# Mutating a minibinder against LolA

How does a helical binder cover a surface made largely of β-strands, where hydrophobic side chains lie among glutamines and acidic residues? It has to bury the oily groups without leaving the polar ones short of partners. That is the problem posed by this site on LolA, the outer membrane lipoprotein carrier protein of a Marinimicrobia bacterium.

Target sequence: MKNVLWLLSMLSAGIMTQTNPWKEKFIAAMNDPKGVSISVEIQQKQFETNSIQSGTIEIFTDNHYLLDTATETVHIAGDTIQTWNKVTNQLIIDQAIEGDISIFNLITGDFKNVVFGPPIVGETLVAMDYDIPIMGYSGKMTILKNGQPKNIKIKYGPNQSVDLNINSYTKGKLVLYHTFSPRAVEVIDLRE

Starting minibinder, 88 residues: MLSEKRLKRVLRKAEIILEVLEEINGGRSEEAKRIRRLARIDRREALRELKELLRSMSKDELKEVYEEASFYFGFFIFLVFFFRLVYD

Predicted complex (target, then binder):
Amino acid sequence: MKNVLWLLSMLSAGIMTQTNPWKEKFIAAMNDPKGVSISVEIQQKQFETNSIQSGTIEIFTDNHYLLDTATETVHIAGDTIQTWNKVTNQLIIDQAIEGDISIFNLITGDFKNVVFGPPIVGETLVAMDYDIPIMGYSGKMTILKNGQPKNIKIKYGPNQSVDLNINSYTKGKLVLYHTFSPRAVEVIDLRE
Amino acid sequence: MLSEKRLKRVLRKAEIILEVLEEINGGRSEEAKRIRRLARIDRREALRELKELLRSMSKDELKEVYEEASFYFGFFIFLVFFFRLVYD
Repeated sequence: MKNVLWLLSMLSAGIMTQTNPWKEKFIAAMNDPKGVSISVEIQQKQFETNSIQSGTIEIFTDNHYLLDTATETVHIAGDTIQTWNKVTNQLIIDQAIEGDISIFNLITGDFKNVVFGPPIVGETLVAMDYDIPIMGYSGKMTILKNGQPKNIKIKYGPNQSVDLNINSYTKGKLVLYHTFSPRAVEVIDLRE
Repeated sequence: MLSEKRLKRVLRKAEIILEVLEEINGGRSEEAKRIRRLARIDRREALRELKELLRSMSKDELKEVYEEASFYFGFFIFLVFFFRLVYD
């Protein structure tokens, strides 16, 4: 009887050692209380078209963040989404749809609907495949061992993907937060 | 399953897609107009029919709709919204 209990304890310990600490390190890195700024290269494949653009993502708090590129600024505060289209000079005001998952959920570490595969741990990098079953999305996340992101890949469909390369990571000194002041010719309010 | 309030919001965003479908040459204008009218009566059914319409399109048709609609919506947010309709 004691030998059976010992064997069951060892089996349970084996199951418990399959935890993934690396997503927690990423969450901590991206939710630093000083705020986080990352510079990114965004490679997008849509059908047979491949495009590349640069951007900056600033995370002020868990529900207040901003993406800035040459063509648009996306500002998210709570459930309010403001998109300044710099090409058309339009401001689109929208409200988040409950249950939707976007790249910003991945960037801010909101993983409640994300299923990670086993991590592959190298000398400096950790790679994790992931799925978002309710959306049918899949991808791969590569982080430094301290949790800082290096790459996030997401596949939305057979010919649709985004590859986000993180070129820099900085805590504090959030610049774009203070300069978001769109001078839109047209405001399109989708909240009603 | 979306609440009625969320469904209204989804269909308001989808109006840009419907407007593009009415404007491009491709024979989808009458079906887009019908879906727009249906949305005033039964939002859930209108969304289902819009998804079916998008799923019936060729790759070239989808590319044209995406490129034209994303011009108005903004690139990053529209990416997620549009392909959710196509593949969800």

All structures here are predicted, and all binding outcomes are computed from them rather than measured. Each mutant is compared with its parent, the best design so far, and mutations are always in the binder.

## L62F

L62, in binder helix 4, rests against target F47. Against the parent, L62F is predicted to make a poorer binder. The mutant cannot be placed on the target with confidence, so its contacts offer no explanation. Perhaps the larger, rigid ring fits badly where leucine sat. L62 stays.

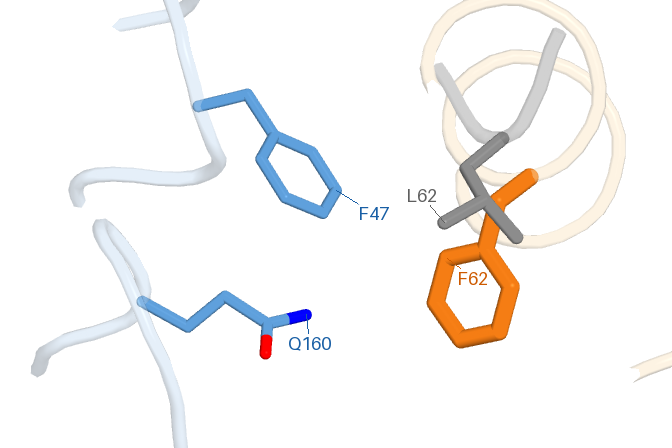
L62F near target F47 and Q160, with the old side chain in gray, the new one in orange and target residues in blue. These views use one predicted model apiece and draw its polar contacts as dashes; the text goes by what most predictions agree on, which may be fewer bonds.

## V10L

V10, in binder helix 1, touches target I97. The V10L mutant is no different from the parent in predicted binding. Leucine meets the same isoleucine, which suggests that valine already supplies enough hydrophobic surface here. The parent is kept.

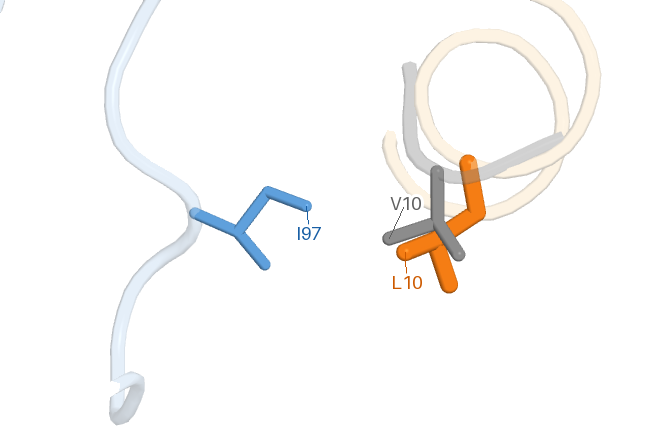
V10L beside target I97.

## R12K

R12, also in helix 1, lies against target L190 and E192. Here R12K keeps computed binding steady. Lysine retains L190, gives up E192 and hydrogen-bonds to the backbone of target D189. One long, positive side chain seems to serve about as well as the other, and the mutation is not adopted here.

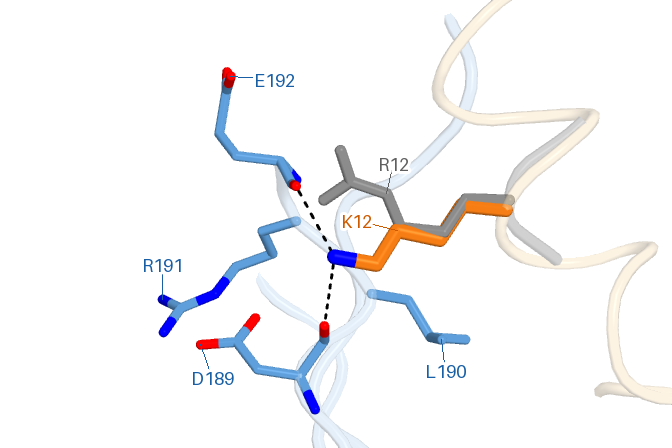
R12K with target D189, L190, R191 and E192.

## Y72L and G74A

Binder Y72, in helix 4, only grazes target Q90 and I92, while G74, in the following loop, brushes target E72 and T83. The double mutant is predicted to grip the target far less tightly, and no reliable bound arrangement emerges. Glycine may permit a turn that alanine strains, but the two mutations cannot be separated. Both are discarded.

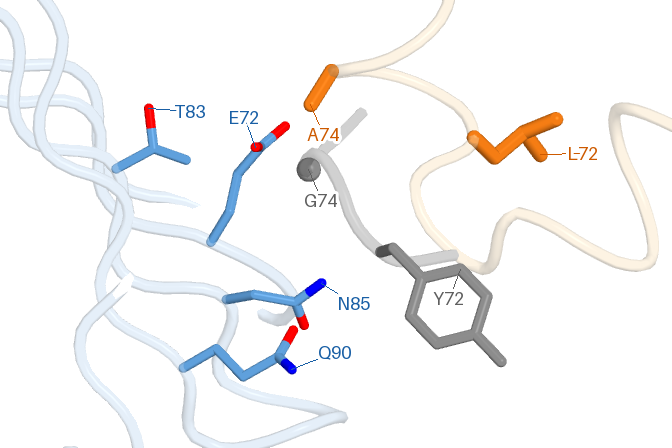
Y72L and G74A laid onto the parent's pose, with target E72, T83, N85 and Q90.

## R84F

R84, in binder helix 5, forms a salt bridge with target D100 and leans on target M135. Following R84F, the binder is expected to bind as tightly as the parent. The ring keeps the methionine contact without the salt bridge, so hydrophobic packing may make up for the lost charge pair. R84 stays.

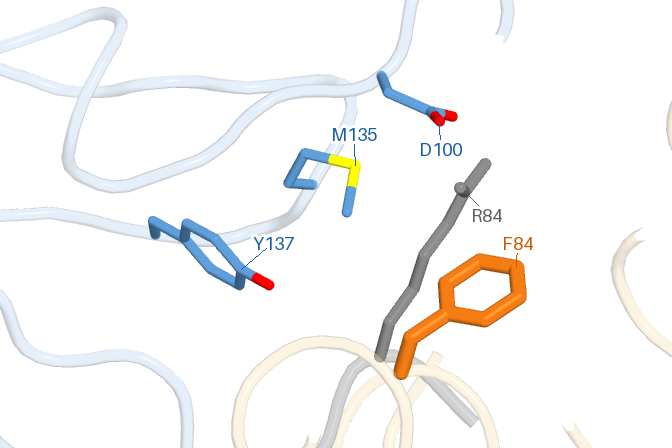
R84F with target D100, M135 and Y137.

## R9K

R9, in binder helix 1, contacts target Q95 and hydrogen-bonds to the backbone of target A96. Swap in R9K and the modelled binder ends up binding much like the parent. Lysine hardly reaches Q95, but binder K8 gains a salt bridge with target E192, possibly offsetting the loss. The parent stands.

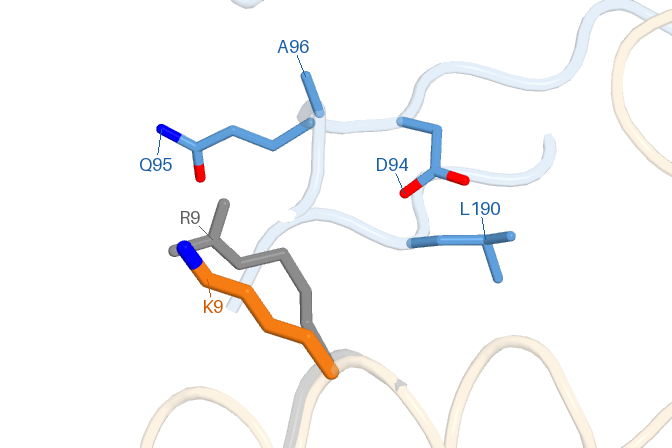
R9K with target D94, Q95, A96 and L190.

## Y72N and F75Y

Binder Y72 lightly touches target Q90 and I92. Binder F75, in helix 5, lies on target Q44 and uses its backbone to hydrogen-bond to target E72. Against the parent, Y72N with F75Y is predicted to leave binding unchanged.

N72 remains peripheral, while Y75 keeps both contacts and adds a hydrogen bond to Q44. That bond may do little more than replace one to water. Neither mutation is kept.

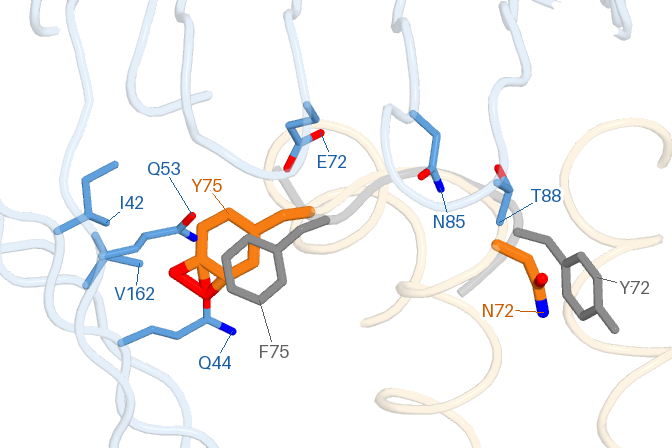
Y72N and F75Y among target residues including Q44, E72, N85 and T88.

## F75L and I77S

Binder F75 contacts target Q44 and E72, and its helix 5 neighbor I77 nestles against target V74 and I81. The double mutant matches the parent in computed binding.

L75 preserves the packing and the backbone hydrogen bond, suggesting that a ring is optional there. S77 exchanges the hydrophobic contacts for a hydrogen bond to target T83, which may compensate. The parent is retained.

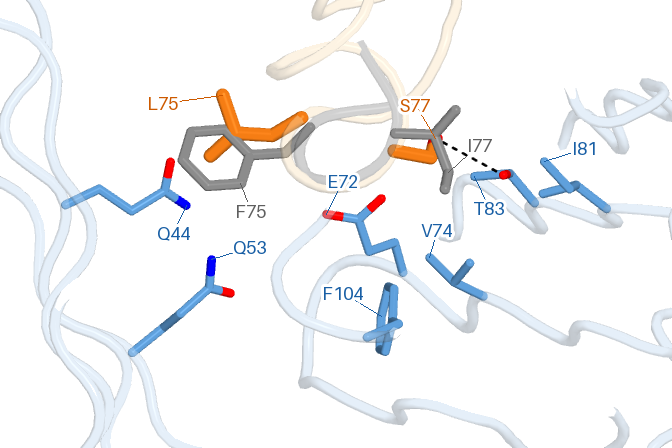
F75L and I77S with target Q44, E72, V74, I81 and T83.

## R6Y

R6, in binder helix 1, lies against target I97. Here R6Y raises predicted binding. Tyrosine meets the same residue, and its flat ring plausibly covers the isoleucine better than a flexible, charged chain does.

Nearby, binder K8 gains a salt bridge with target E192, and binder R9 swaps a hydrogen bond to the backbone of target A96 for one to that of L190. These shifts may contribute too. The mutant becomes the parent.

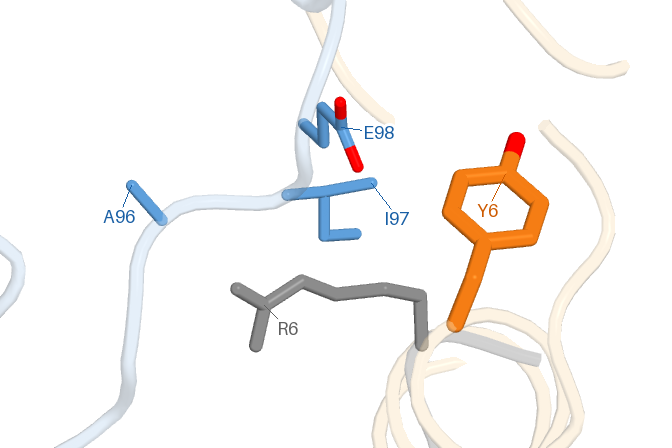
R6Y beside target A96, I97 and E98.

## F83N

F83, in binder helix 5, sits against target Q46, F47 and Q160. The F83N form is predicted to grip the target more tightly. Asparagine lets go of F47, stays against Q160 and hydrogen-bonds to Q46. A small amide probably suits the space between two glutamines better than a ring that cannot pair with their polar ends.

Elsewhere, binder R9 gains a salt bridge with target D79 and returns to the backbone of target A96. F83N is carried forward with R6Y.

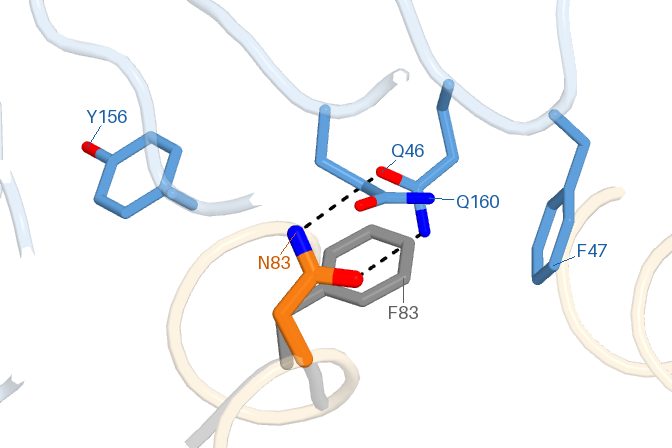
F83N with target Q46, F47, Y156 and Q160.

## Y87N

Y87, near the end of binder helix 5, rests on target Q160. Following Y87N, the binder is expected to bind less tightly. Asparagine hydrogen-bonds to Q160 and to the backbone of target Y156, but binder K63 and Y66 both lose touch with target F47. The new polar bonds apparently do not repay the lost packing. Y87 stays.

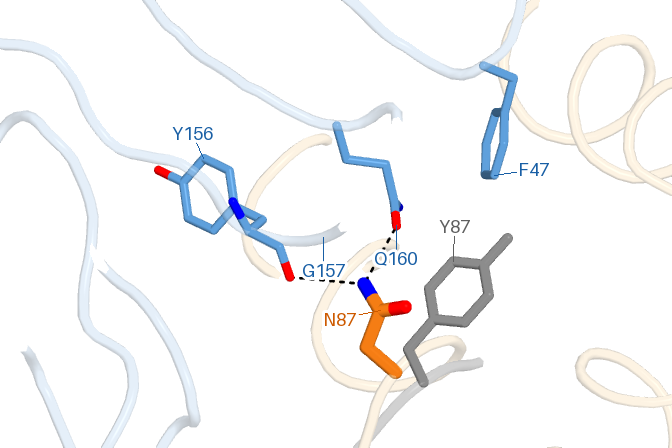
Y87N with target F47, Y156, G157 and Q160.

## Y66F

Y66, in binder helix 4, presses against target Q46 and F47. Swap in Y66F and the binder ends up weaker in the prediction. Phenylalanine touches the same pair, so the contacts do not explain the drop. The hydroxyl may simply suit these partly polar surroundings. The parent keeps its tyrosine.

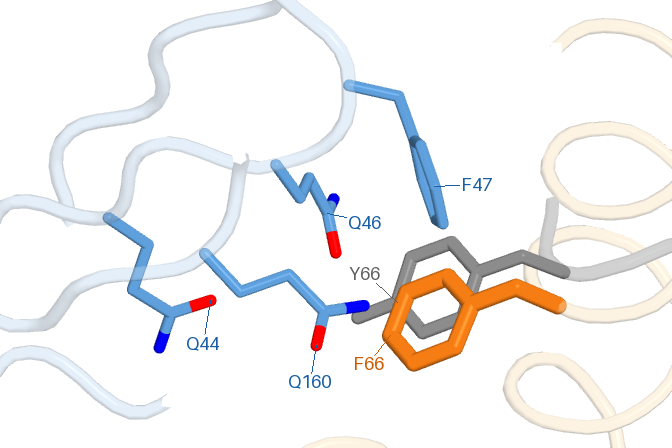
Y66F with target Q44, Q46, F47 and Q160.

## R12K and F73Y

In this parent, binder R12 touches target L190 and hydrogen-bonds to the backbone of target D189. Binder F73, in helix 4, lies on target I92. Against the parent, R12K with F73Y is predicted to make a better binder.

K12 keeps only L190. Y73 touches both I92 and L190 and hydrogen-bonds to target D94, adding a polar partner while keeping its ring. Because R12K alone makes little difference in the starting design, F73Y is the likelier cause, though it is not tested alone. Both mutations pass into the new parent.

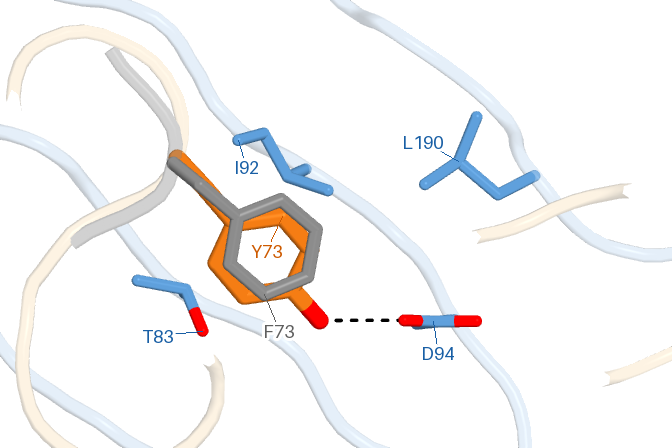
F73Y with target T83, I92, D94 and L190.

## R84P

Binder R84 now hydrogen-bonds to the backbone of target E98, touches target G99 and M135, and pairs with target D100. The R84P mutant is a far weaker predicted binder than the parent. Proline makes no lasting contact with the target, and in helix 1, binder R9 changes partners while V10 loses target I97.

Since R84F sheds the salt bridge without penalty in the starting design, charge alone is an unlikely explanation. Proline probably distorts helix 5 as well as abandoning M135. R84 stays.

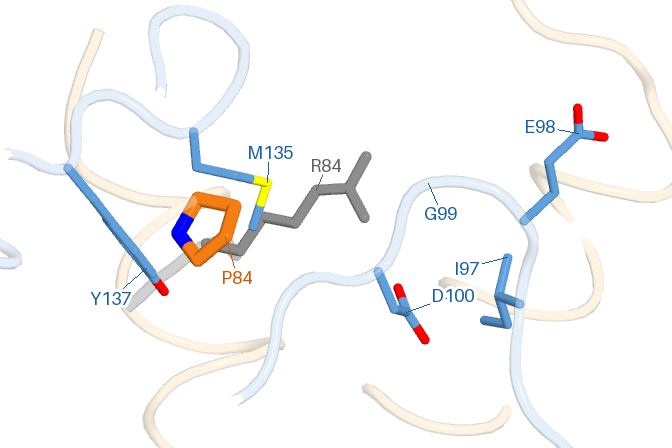
R84P with target I97, E98, G99, D100 and M135.

## K63S and Y66F

In binder helix 4, K63 lies along target F47 and forms a salt bridge with target E48, while Y66 touches target Q46 and F47. Here K63S with Y66F lowers computed binding sharply.

S63 hydrogen-bonds to the backbone of E48 and F66 retains Q46, but neither reaches F47, and the salt bridge is gone. Y66F is already unfavorable alone in the previous parent, and shortening K63 plausibly deepens the loss by loosening the hold on this target loop. Both mutations are dropped.

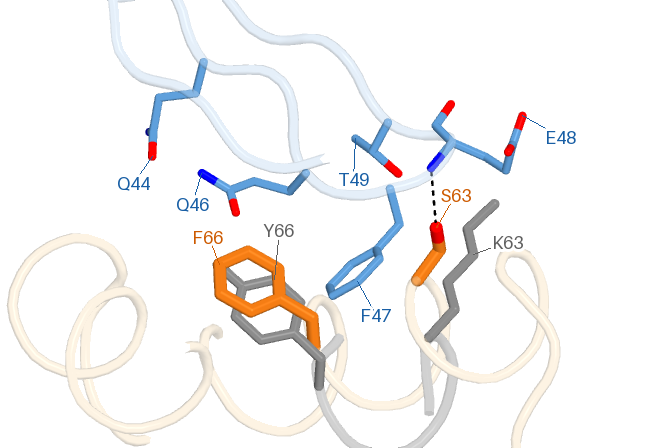
K63S and Y66F with target Q44, Q46, F47, E48 and T49.

## K59E

K59, in binder helix 4, also forms a salt bridge with target E48. The K59E form is modelled to grip the target just as tightly. Glutamate brings a like charge close to E48 but picks up contact with target F47. That packing, or screening by water, may soften the charge reversal. The parent is kept.

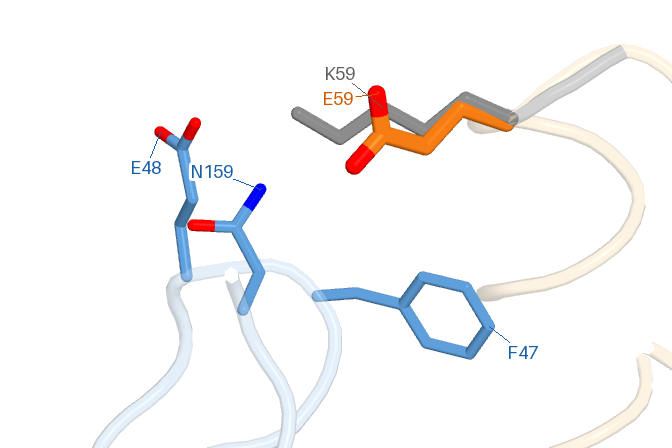
K59E with target F47, E48 and N159.

## E67R and F71W

In binder helix 4, E67 hydrogen-bonds to target T49. Binder F71 rests on target V87 and T88, with its backbone hydrogen-bonded to target N85. Following E67R and F71W, the binder is expected to hold the target less tightly.

W71 keeps the same partners, whereas R67 finds no stable one. The lost T49 bond is a possible cause, but the bulk of tryptophan cannot be ruled out. Neither mutation is kept.

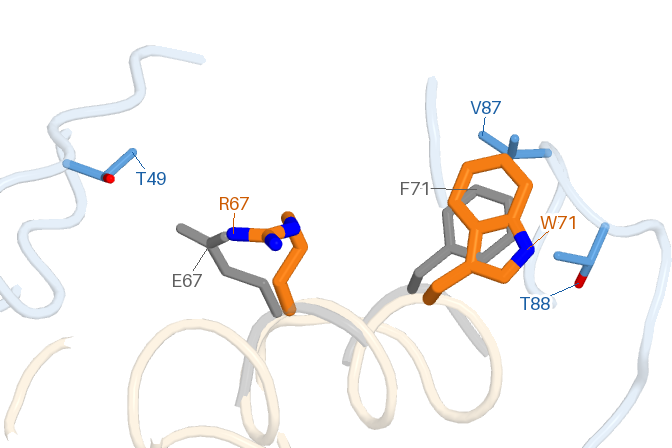
E67R and F71W with target T49, V87 and T88.

## The design with R6Y, R12K, F73Y and F83N

The best design overall carries these four mutations. It is predicted to bind far better than the starting minibinder, and its interface is modelled with confidence.

Final sequence: MLSEKYLKRVLKKAEIILEVLEEINGGRSEEAKRIRRLARIDRREALRELKELLRSMSKDELKEVYEEASFYYGFFIFLVFFNRLVYD

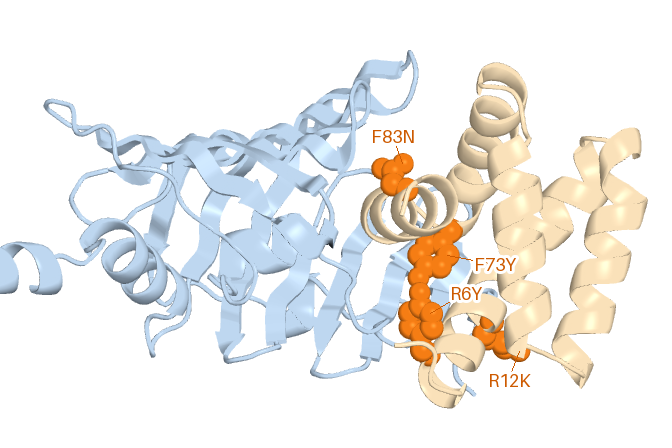
The whole final complex, with LolA in pale blue, the binder in pale orange and the side chains that differ from the start as orange spheres.

## What LolA wants from a binder

The predictions favor a hydrophobic center with well-matched polar groups around it. In the final model, binder F76 and I77 cover target residues including I42, L67, V74, I81 and F104, while binder L79 and V80 meet target Y156. This center is largely untested, although I77S is tolerated alongside F75L.

Around it, the predictions favor tyrosine at binder position 6 against target I97, and asparagine at 83 between target Q46 and Q160. Tyrosine probably also suits position 73, where it reaches target D94. The target's F47 and E48 loop appears best served by binder L62, K63 and Y66, hydroxyl included. Binder position 87 does better with tyrosine than with asparagine, and position 84 accepts arginine or phenylalanine, both large enough to reach target M135. Binder positions 9, 10, 12, 59 and 75 tolerate the substitutions tried.

The models argue against proline at binder position 84, phenylalanine at 62 or 66, and the pairs Y72L with G74A, K63S with Y66F, and E67R with F71W. An added hydrogen bond does not reliably improve predicted binding, and it looks like a poor trade when binder positions 63 and 66 lose their hold on target F47.